Mutations in an antibody Fv against a Fischerella pentapeptide repeat-containing protein

Target, the pentapeptide repeat-containing protein (residues cited without a prefix): MDADLIFANFTGADITKADLRGATLNETIWINALVNKCEFGEGIGLSNQQRQYLLLGGVIFSSSKLD

Starting Fv (heavy chain H:, light chain L:, each numbered sequentially): VH: EVQLQQSGPELVKPGASVKISCKASGYTFTNYAMHWVKQSHGKSLEWVGYTFLAYDLTGYNQKFKSKATLTLDNSSRTAYMELRSLTSEDSAVYYCVRGGSRELAFELAYWGQGTTLTVSS VL: DIKMTQSPSSMYASLGERVTITCKASQGIRNFLSWFQQKPGKSPKTLIYRASNLADGVPSRFSGSGSGQDYSLTISSLEYEDMGIYYCLQLSVNSSTFGAGTKLELK

Backbone model:
């Protein structure tokens, strides 16, 4: 599942528990998005600052380091 | 199960540095954030910052950015907080606190026993 | 920075009484609020996370509620072991703020 979400604006969106694994997320916007338990997989294209912000909101990433 | 064993009390002089340790067991060390919290005598708690090895992330409360350095040693399952240029205002009990799992990574879930730091002239 | 105003600063209550402690944030915090209990000489213990979720091992007489800026911790029927200091915490990546605490004492 290789959704191309580059430049997508999720401002204020409720995507709680959504499955975004395999999506390309470069230049996405997440201001006030509800993302709890959302699956992001590798989080392709997200910066470390974005990852930190999304983790606070309850996003779940897949990582080979998580073992 | 989950255990966080902190290093013992420290008595240090102003201007020195100290490194407080927090040895973790009972869980996969890389998979959870480690937070640090300060409690001054008779005062409320203050969040210092966190480390999260799996994501190579470290963040600080702005108040502590010039005071504290947070590091990890995965081989020994130990988190460290170094406090520099100590003054009497740094005297407090310091806690390491493991984060929650999955979506709860930034929740303060399990607390260490605390390390008392006394800075005296 | 988000200011957390916790009320009351101290209170007395009788065994079996319903006790409510509140925290008000200076701006909305979207339920990113936790509650902690600290007994004398002990480290804090997490009671509630995300405003209303009971932490593992916490008795069901504890509950959390609220949204936006206004949050409450309730003990439905006070037990002797519930004496101590209660703190709320709003969570933010770079600036997390605890309330000043509420000391709960037996009447």
């Amino acid at each position: 599942m290789d959704a191309d979400l580059i430049f997508a604006n999720f401002t204020g969106a409720d995507i709680t528990k959504a499955d975004l694994r395999g999506a390309t997320l470069n230049e996405t916007i997440w201001i006030n998005a509800l993302v709890n338990k959302c699956e992001f997989g590798e989080g392709i294209g997200l910066s470390n600052q974005q990852r930190q912000y999304l983790l606070l909101g309850g996003v779940i990433f897949s990582s080979s380091k998580l073992d | 199960e989950v255990q966080l064993q902190q290093s013992g009390p420290e008595l240090v002089k102003p201007g020195a540095s100290v490194k407080i340790s927090c040895k973790a067991s009972g869980y996969t060390f890389t998979n959870y954030a480690m937070h640090w919290v300060k409690q001054s005598h008779g005062k409320s708690l203050e969040w210092v910052g966190y480390t999260f090895l799996a994501y190579d992330l470290t963040g600080y409360n702005q108040k502590f950015k010039s005071k504290a350095t947070l590091t990890l040693d995965n081989s020994s399952r130990t988190a460290y907080m170094e406090l520099r240029s100590l003054t009497s205002e740094d005297s407090a009990v310091y806690y390491c606190v493991r984060g929650g799992s999955r979506e709860l990574a930034f929740e303060l879930a399990y607390w260490g026993q605390g390390t008392t730091l006394t800075v005296s002239s | 920075d988000i200011k957390m105003t916790q009320s009351p600063s101290s209170m007395y209550a009788s065994l079996g009484e319903r006790v409510t402690i509140t925290c008000k944030a200076s701006q909305g915090i979207r339920n990113f609020l936790s509650w902690f209990q600290q007994k004398p000489g002990k480290s804090p213990k997490t009671l509630i996370y995300r405003a209303s979720n009971l932490a593992d091992g916490v008795p069901s007489r504890f509950s959390g509620s609220g949204s936006g800026q206004d949050y409450s911790l309730t003990i439905s029927s006070l037990e002797y072991e519930d004496m101590g200091i209660y703190y709320c915490l709003q969570l933010s990546v770079n600036s997390s703020t605890f309330g000043a605490g509420t000391k709960l004492e037996l009447k």

All structures and binding changes described here are computational predictions, not measurements.

Candidate 1. H:Thr28→Arg replaces a CDR-H1 residue that rests against Asp67, the last residue of the target sequence. With this mutation, the Fv is predicted to grip the target more tightly than the starting design does. Arginine keeps the contact and adds a salt bridge to Asp67, so the gain probably comes from pairing a long, positive side chain with an acidic one. This candidate becomes the baseline.

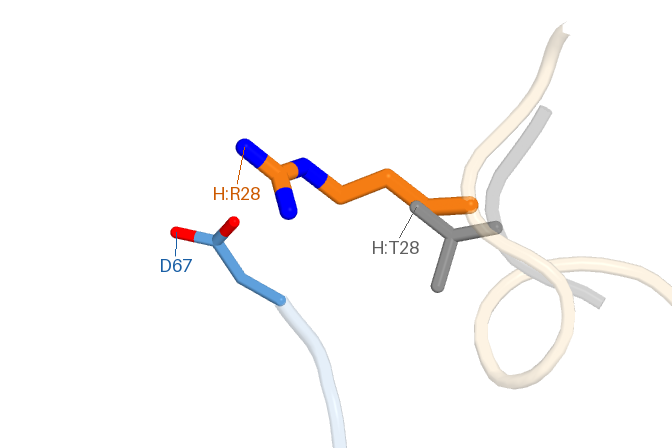
H:Thr28→Arg beside target Asp67, with the old side chain in gray, the new one in orange and target residues in blue. The close-ups each come from a single predicted structure, whose polar contacts are dashed; the text counts only contacts that most of the models share.

Candidate 2. H:Thr30→Asn in CDR-H1 is combined with L:Phe32→Ile in CDR-L1. The threonine hydrogen-bonds to the backbone of target Lys65, and the phenylalanine lies against Gly57. Predicted binding improves. H:Asn30 retains the backbone bond, while L:Ile32 meets Leu56, a suitable hydrophobic partner. H:Ala54 also gains contact with Lys65, and L:Arg50 trades its hydrogen bond with Asn36 for one with the Leu56 backbone. This comparison cannot divide the credit between the mutations, and both are carried forward.

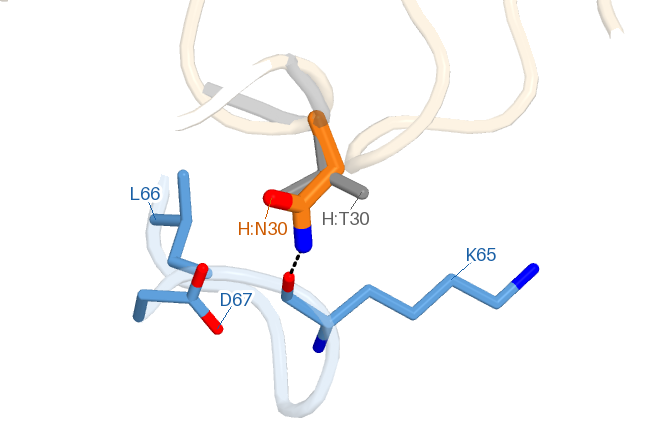
H:Thr30→Asn with target Lys65, Leu66 and Asp67.

Candidate 3. H:Tyr50→Ala removes a CDR-H2 side chain that both presses against and hydrogen-bonds to Gln52, in a target helix. The computed effect on binding is strongly unfavorable. The variant cannot be placed on the target reliably, so its contacts are unknown. A methyl group offers neither the ring's surface nor its hydroxyl, which suggests that the tyrosine helps anchor the complex. The baseline stands.

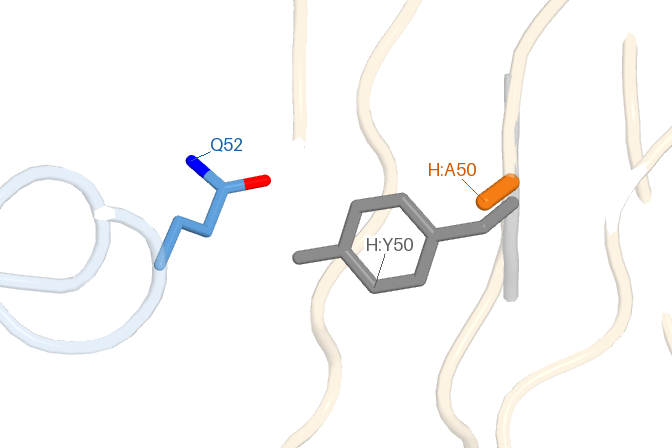
H:Tyr50→Ala near target Gln52, with the variant superposed on the earlier design's pose.

Candidate 4. H:Leu53→Phe alters a CDR-H2 residue that only grazes target Lys65. Relative to the baseline, the variant is expected to bind better. Phenylalanine now lies against Lys65. Its broad ring plausibly covers the hydrocarbon stretch of the lysine side chain more fully than leucine can. The mutation joins the baseline.

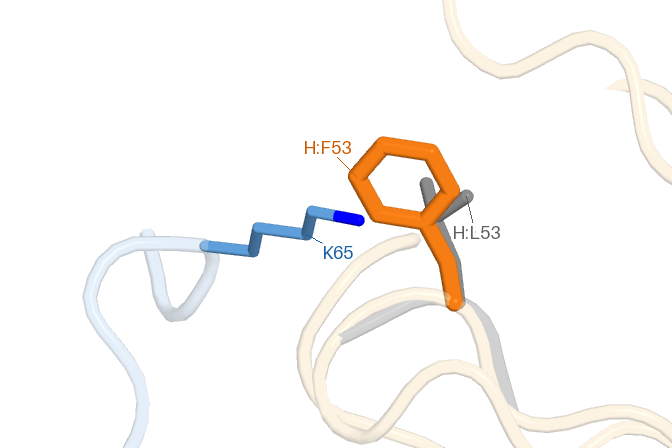
H:Leu53→Phe beside target Lys65.

Candidate 5. H:Ala105→Phe enlarges a CDR-H3 residue that has marginal contact with target Leu55. Modelled engagement with the target fades sharply. The new ring reaches Leu55, but H:Phe106 loses its contact with that same leucine, H:Arg102 loses its salt bridge to Glu39, and H:Glu103 leaves Lys37. The added bulk seems to disturb the loop, at a cost well above the value of one hydrophobic contact. Alanine is retained.

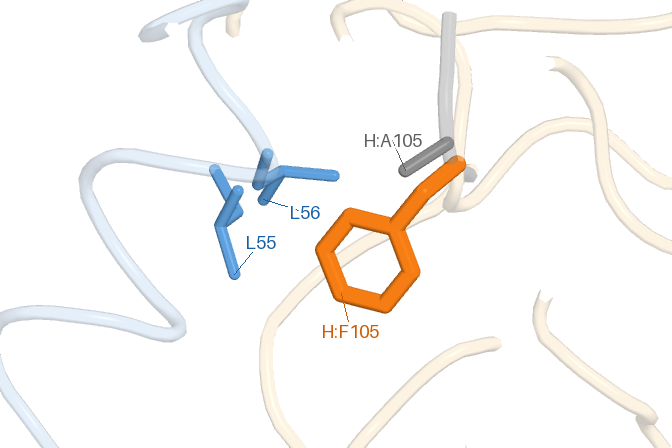
H:Ala105→Phe with target Leu55 and Leu56.

Candidate 6. L:Ser92→Arg changes a CDR-L3 residue that just brushes target Leu56. Its predicted binding is judged far worse than the baseline's. Arginine makes fuller contact with Leu56, yet three heavy-chain interactions disappear: H:Ala54 with Lys65, H:Arg102 with Glu39 and H:Glu103 with Lys37. A large charged group beside a leucine may shift how the whole Fv sits. The mutation is dropped.

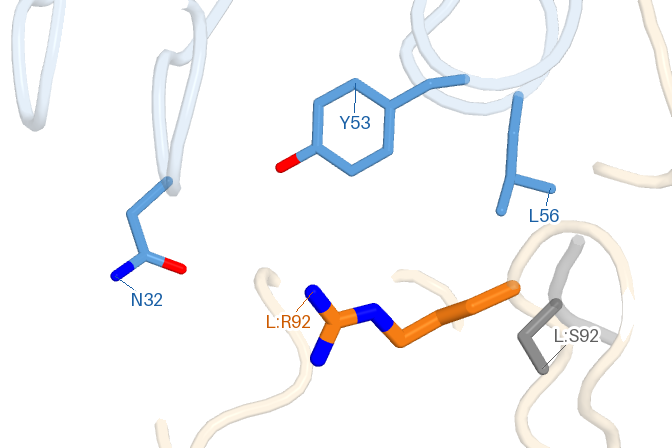
L:Ser92→Arg with target Asn32, Tyr53 and Leu56.

Candidate 7. H:Arg102→Val replaces the CDR-H3 residue that forms a salt bridge with target Glu39 and leans on Ile60. Once this mutation is made, the Fv is predicted to hold the target more loosely than the baseline does. Valine still touches Ile60 but cannot pair with Glu39, and neighboring H:Glu103 comes away from Ile60. Arginine's reach and polar tip probably account for the difference, and it stays.

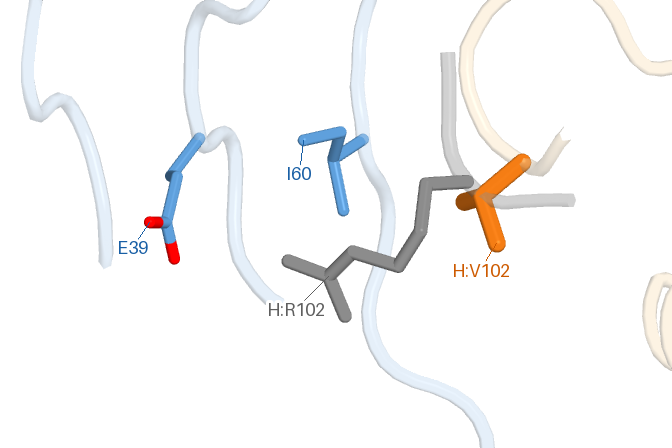
H:Arg102→Val with target Glu39 and Ile60.

Candidate 8. H:Thr58→Pro falls in CDR-H2, at a residue making slight contact with target Gln52. Computed binding is severely impaired, and no dependable bound arrangement emerges. So small a contact is unlikely to explain the loss. Proline restricts the backbone and lacks an amide hydrogen, so it may distort the segment carrying H:Tyr55 and H:Leu57, both of which meet the target. The baseline is unchanged.

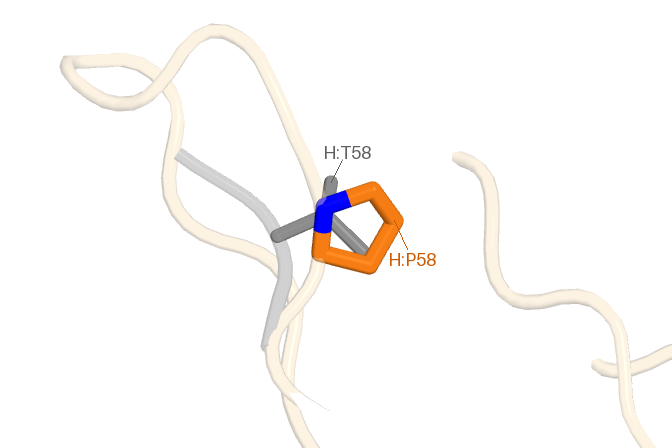
H:Thr58→Pro, with the variant superposed on the earlier design's pose and no target residue near enough to draw.

Candidate 9. H:Phe52→Leu changes a CDR-H2 residue with no consistent target contact. The prediction for binding is unfavorable. Leucine picks up only a glancing contact with target Leu55, and the contacts do not explain the decline. The ring may support the shape of the binding surface. Phenylalanine is kept.

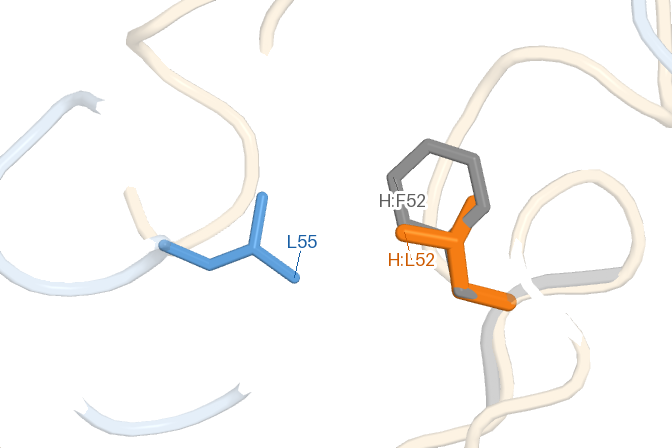
H:Phe52→Leu near target Leu55.

Candidate 10. H:Asn30→Ile replaces the CDR-H1 residue that hydrogen-bonds to the backbone of target Lys65. The modelled effect is to reduce binding. Isoleucine lies against Lys65 and Asp67, but the hydrogen bond is gone, as is the contact between H:Ala54 and Lys65. Threonine and asparagine both make that bond, so a small polar side chain appears to suit this site better than a hydrophobic one. Asparagine remains.

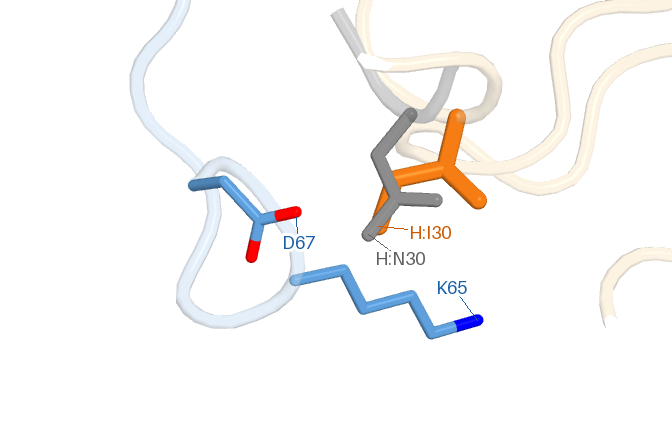
H:Asn30→Ile with target Lys65 and Asp67.

Candidate 11. L:Ile32→Asn puts a polar side chain in place of the CDR-L1 residue resting on target Leu56. Predicted engagement with the target remains about steady. Asparagine makes no lasting contact, which implies that this particular touch on Leu56 contributes little. With no clear gain, the baseline keeps isoleucine.

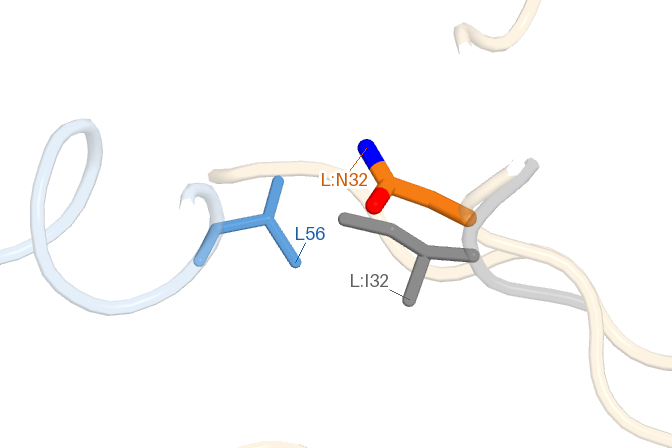
L:Ile32→Asn near target Leu56.

Candidate 12. L:Arg50→Ser in CDR-L2 is paired with L:Ser92→Asn in CDR-L3. In the baseline, the arginine skims target Asn36, Leu56, Gly57 and Gly58, and the serine skims Leu56. The variant's computed binding is judged worse. L:Ser50 has no persistent contact, while L:Asn92 remains at the edge of Leu56. H:Arg102 gives up Glu39 and Ile60 for a hydrogen bond to the Phe61 backbone, and H:Glu103 leaves Lys37. Either mutation could be behind this rearrangement, and neither is adopted.

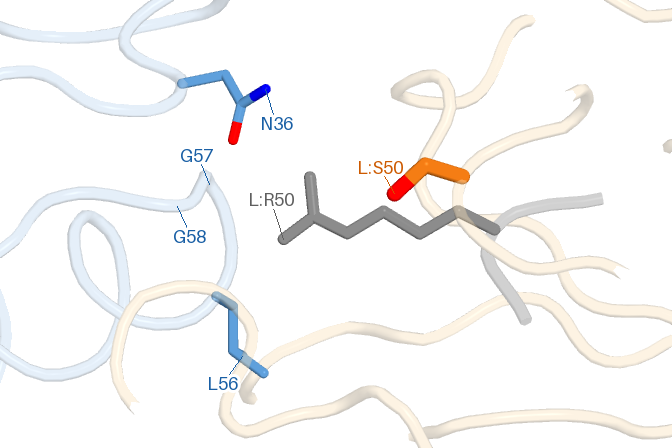
L:Arg50→Ser with target Asn36, Leu56, Gly57 and Gly58.

Candidate 13. H:Ala54→Tyr accompanies L:Ile32→Glu. The CDR-H2 alanine sits against target Lys65 and Leu66 and hydrogen-bonds through its backbone to Ser63, while the isoleucine touches Leu56. With both mutations, the Fv is expected to grip far more loosely than the baseline, and its position on the target is uncertain. Tyrosine may be too large for alanine's snug site, and glutamate may be poorly tolerated beside a leucine, but the effects cannot be separated. Both are discarded.

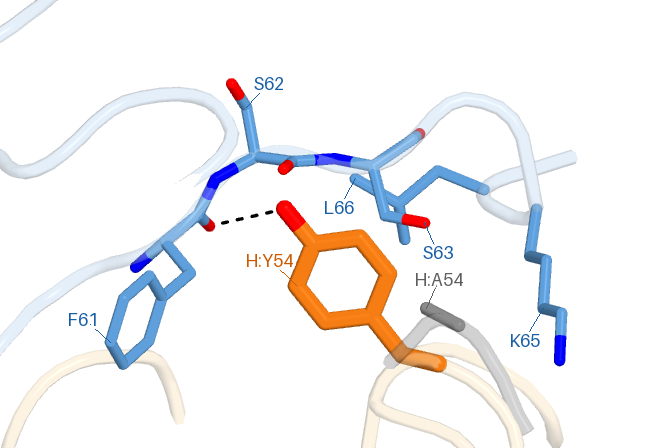
H:Ala54→Tyr with target Phe61, Ser62, Ser63, Lys65 and Leu66.

Candidate 14. H:Tyr50→Ser returns to the residue that contacts and hydrogen-bonds to target Gln52. Predicted binding is greatly impaired. Serine has a hydroxyl but makes no stable contact with the target. Together with the alanine result, this suggests that the site needs tyrosine's length and ring surface, which a hydroxyl on a short side chain cannot replace. Tyrosine stays.

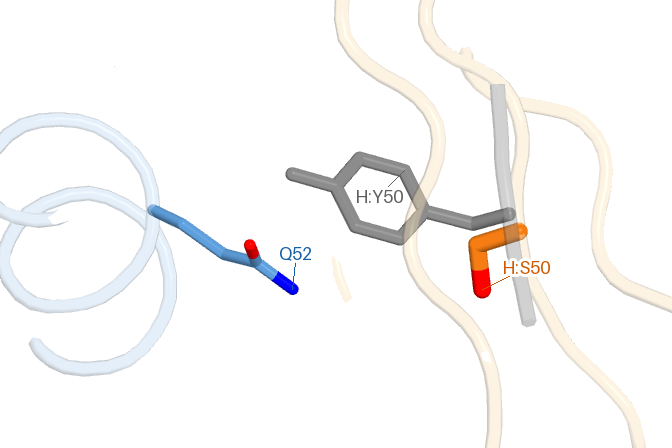
H:Tyr50→Ser near target Gln52.

Candidate 15. H:Phe106→Met replaces a CDR-H3 ring that lies against target Leu55 and Leu56. The computed effect on binding is favorable. Methionine has no consistent target contact, so the contacts do not account for the gain. A slimmer, more flexible side chain might let the loop settle more comfortably against the helix. This candidate becomes the baseline.

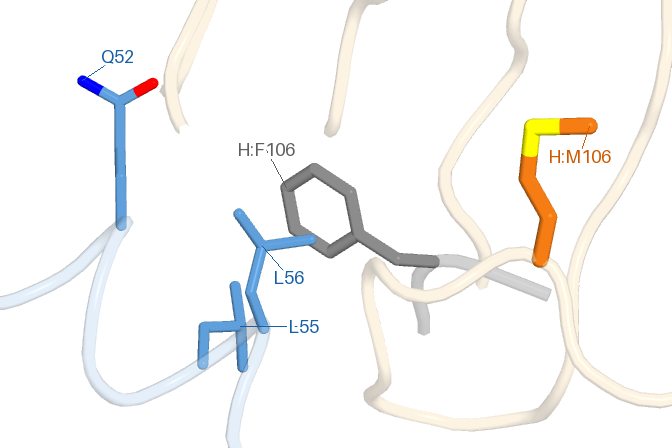
H:Phe106→Met with target Gln52, Leu55 and Leu56.

Candidate 16. H:Arg28→Gln is combined with H:Asp56→Leu. The arginine rests against target Asp67, and the CDR-H2 aspartate lightly touches Lys65. Together the mutations are predicted to reduce binding greatly. The Fv shifts on the target, with H:Leu56 meeting Asp19 and H:Gln28 finding no regular partner. H:Asn30 loses Lys65 and Asp67, and H:Asn31 loses Leu66. Removing two charges that complement the target's tail may release it, although neither mutation can be blamed individually. The baseline is retained.

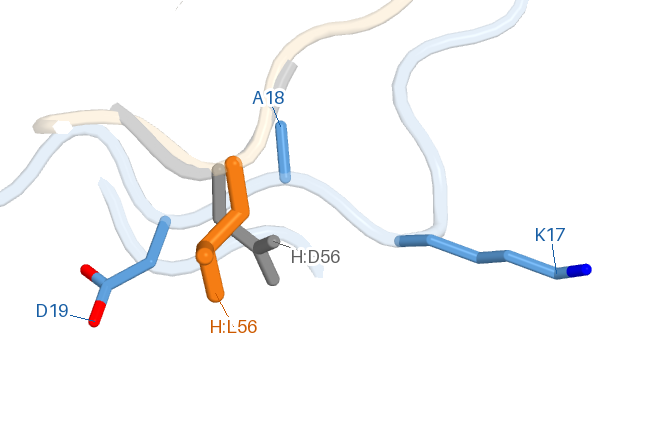
H:Asp56→Leu with target Lys17, Ala18 and Asp19, the old binder being superposed on the new pose.

Candidate 17. L:Ile32→Phe restores the starting residue in place of the isoleucine that touches target Leu56. Modelled engagement falls off steeply. The ring contacts both Leu56 and Gly57, but L:Arg30 loses a hydrogen bond to the Tyr53 backbone. Since asparagine is tolerated here without any contact, isoleucine's advantage probably lies in avoiding the ring's bulk. This hints that L:Phe32→Ile helped in candidate 2, although the background has since changed. Isoleucine is kept.

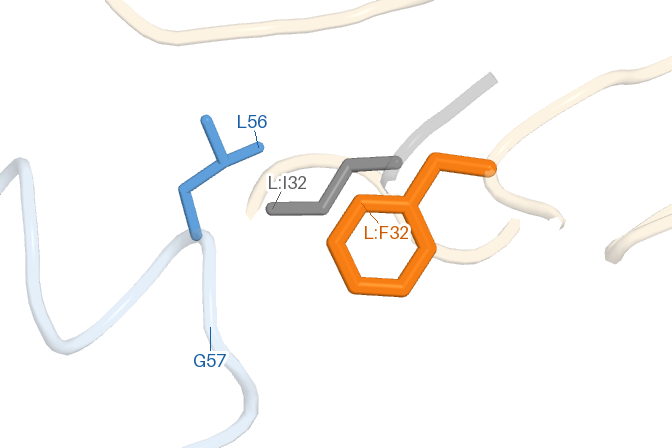
L:Ile32→Phe with target Leu56 and Gly57.

Candidate 18. L:Val93→Asn changes a CDR-L3 residue seated against target Gln52 and Tyr53. Its predicted binding is judged worse than the baseline's. Asparagine only brushes Leu56, and L:Ile32 loses its own contact with that leucine, although L:Arg30 gains one with Asn32. A compact nonpolar side chain probably fits this face of the helix better than an amide. Valine is retained.

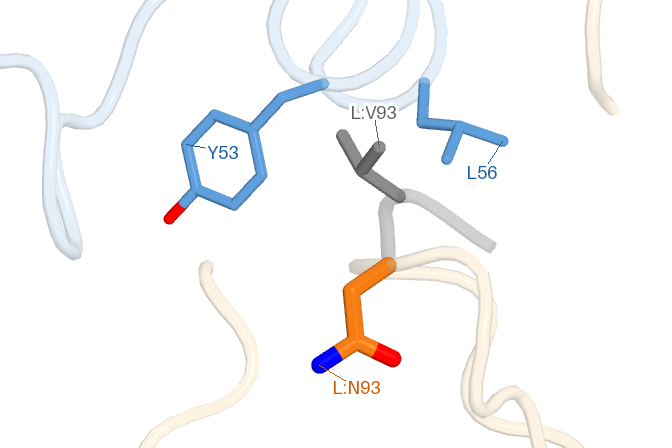
L:Val93→Asn with target Tyr53 and Leu56, the old binder being superposed on the new pose.

The best design overall is candidate 15, which carries H:Thr28→Arg, H:Thr30→Asn, H:Leu53→Phe, H:Phe106→Met and L:Phe32→Ile. It is predicted to bind far better than the starting Fv, with moderate confidence in the modelled interface.

Final Fv: VH: EVQLQQSGPELVKPGASVKISCKASGYRFNNYAMHWVKQSHGKSLEWVGYTFFAYDLTGYNQKFKSKATLTLDNSSRTAYMELRSLTSEDSAVYYCVRGGSRELAMELAYWGQGTTLTVSS VL: DIKMTQSPSSMYASLGERVTITCKASQGIRNILSWFQQKPGKSPKTLIYRASNLADGVPSRFSGSGSGQDYSLTISSLEYEDMGIYYCLQLSVNSSTFGAGTKLELK

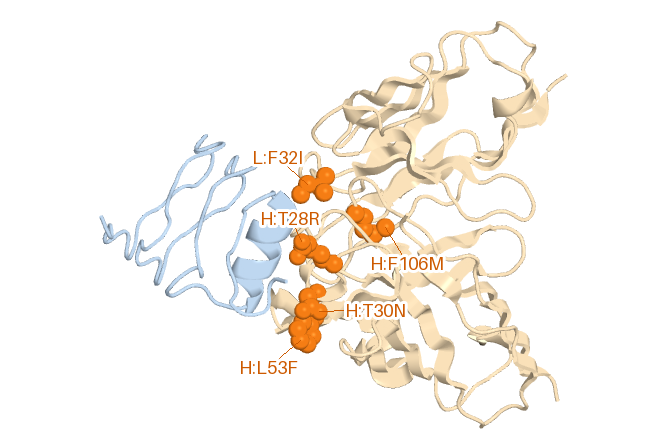
The final complex, with the target in pale blue, the binder in pale orange and side chains that differ from the start as orange spheres.

The predictions favor a binder that holds two parts of this target. On the helix, Gln52 calls for the long, hydrogen-bonding aromatic H:Tyr50, with nonpolar L:Val93 against Gln52 and Tyr53. Leu55 and Leu56 are covered by hydrophobic side chains, including H:Tyr55, H:Leu104 and L:Leu91, whose individual contributions are untested. Along the tail from Phe61 to Asp67, the preferences are a positive H:Arg28 near Asp67, a small hydrogen-bonding residue at H:30 for the Lys65 backbone, and an aromatic H:Phe53 against Lys65. Arginine is preferred to valine at H:102, although in the final model it meets the Phe61 backbone and Leu66 instead of Glu39.

The predictions disfavor extra bulk near Leu55 and Leu56: phenylalanine at H:105 or L:32 and arginine at L:92 each add contact locally while losing it elsewhere, and methionine fares better than phenylalanine at H:106. They also argue against shortening H:Tyr50, placing proline at H:58 and exchanging H:Phe52 for leucine, even though the last two positions make little or no contact with the target.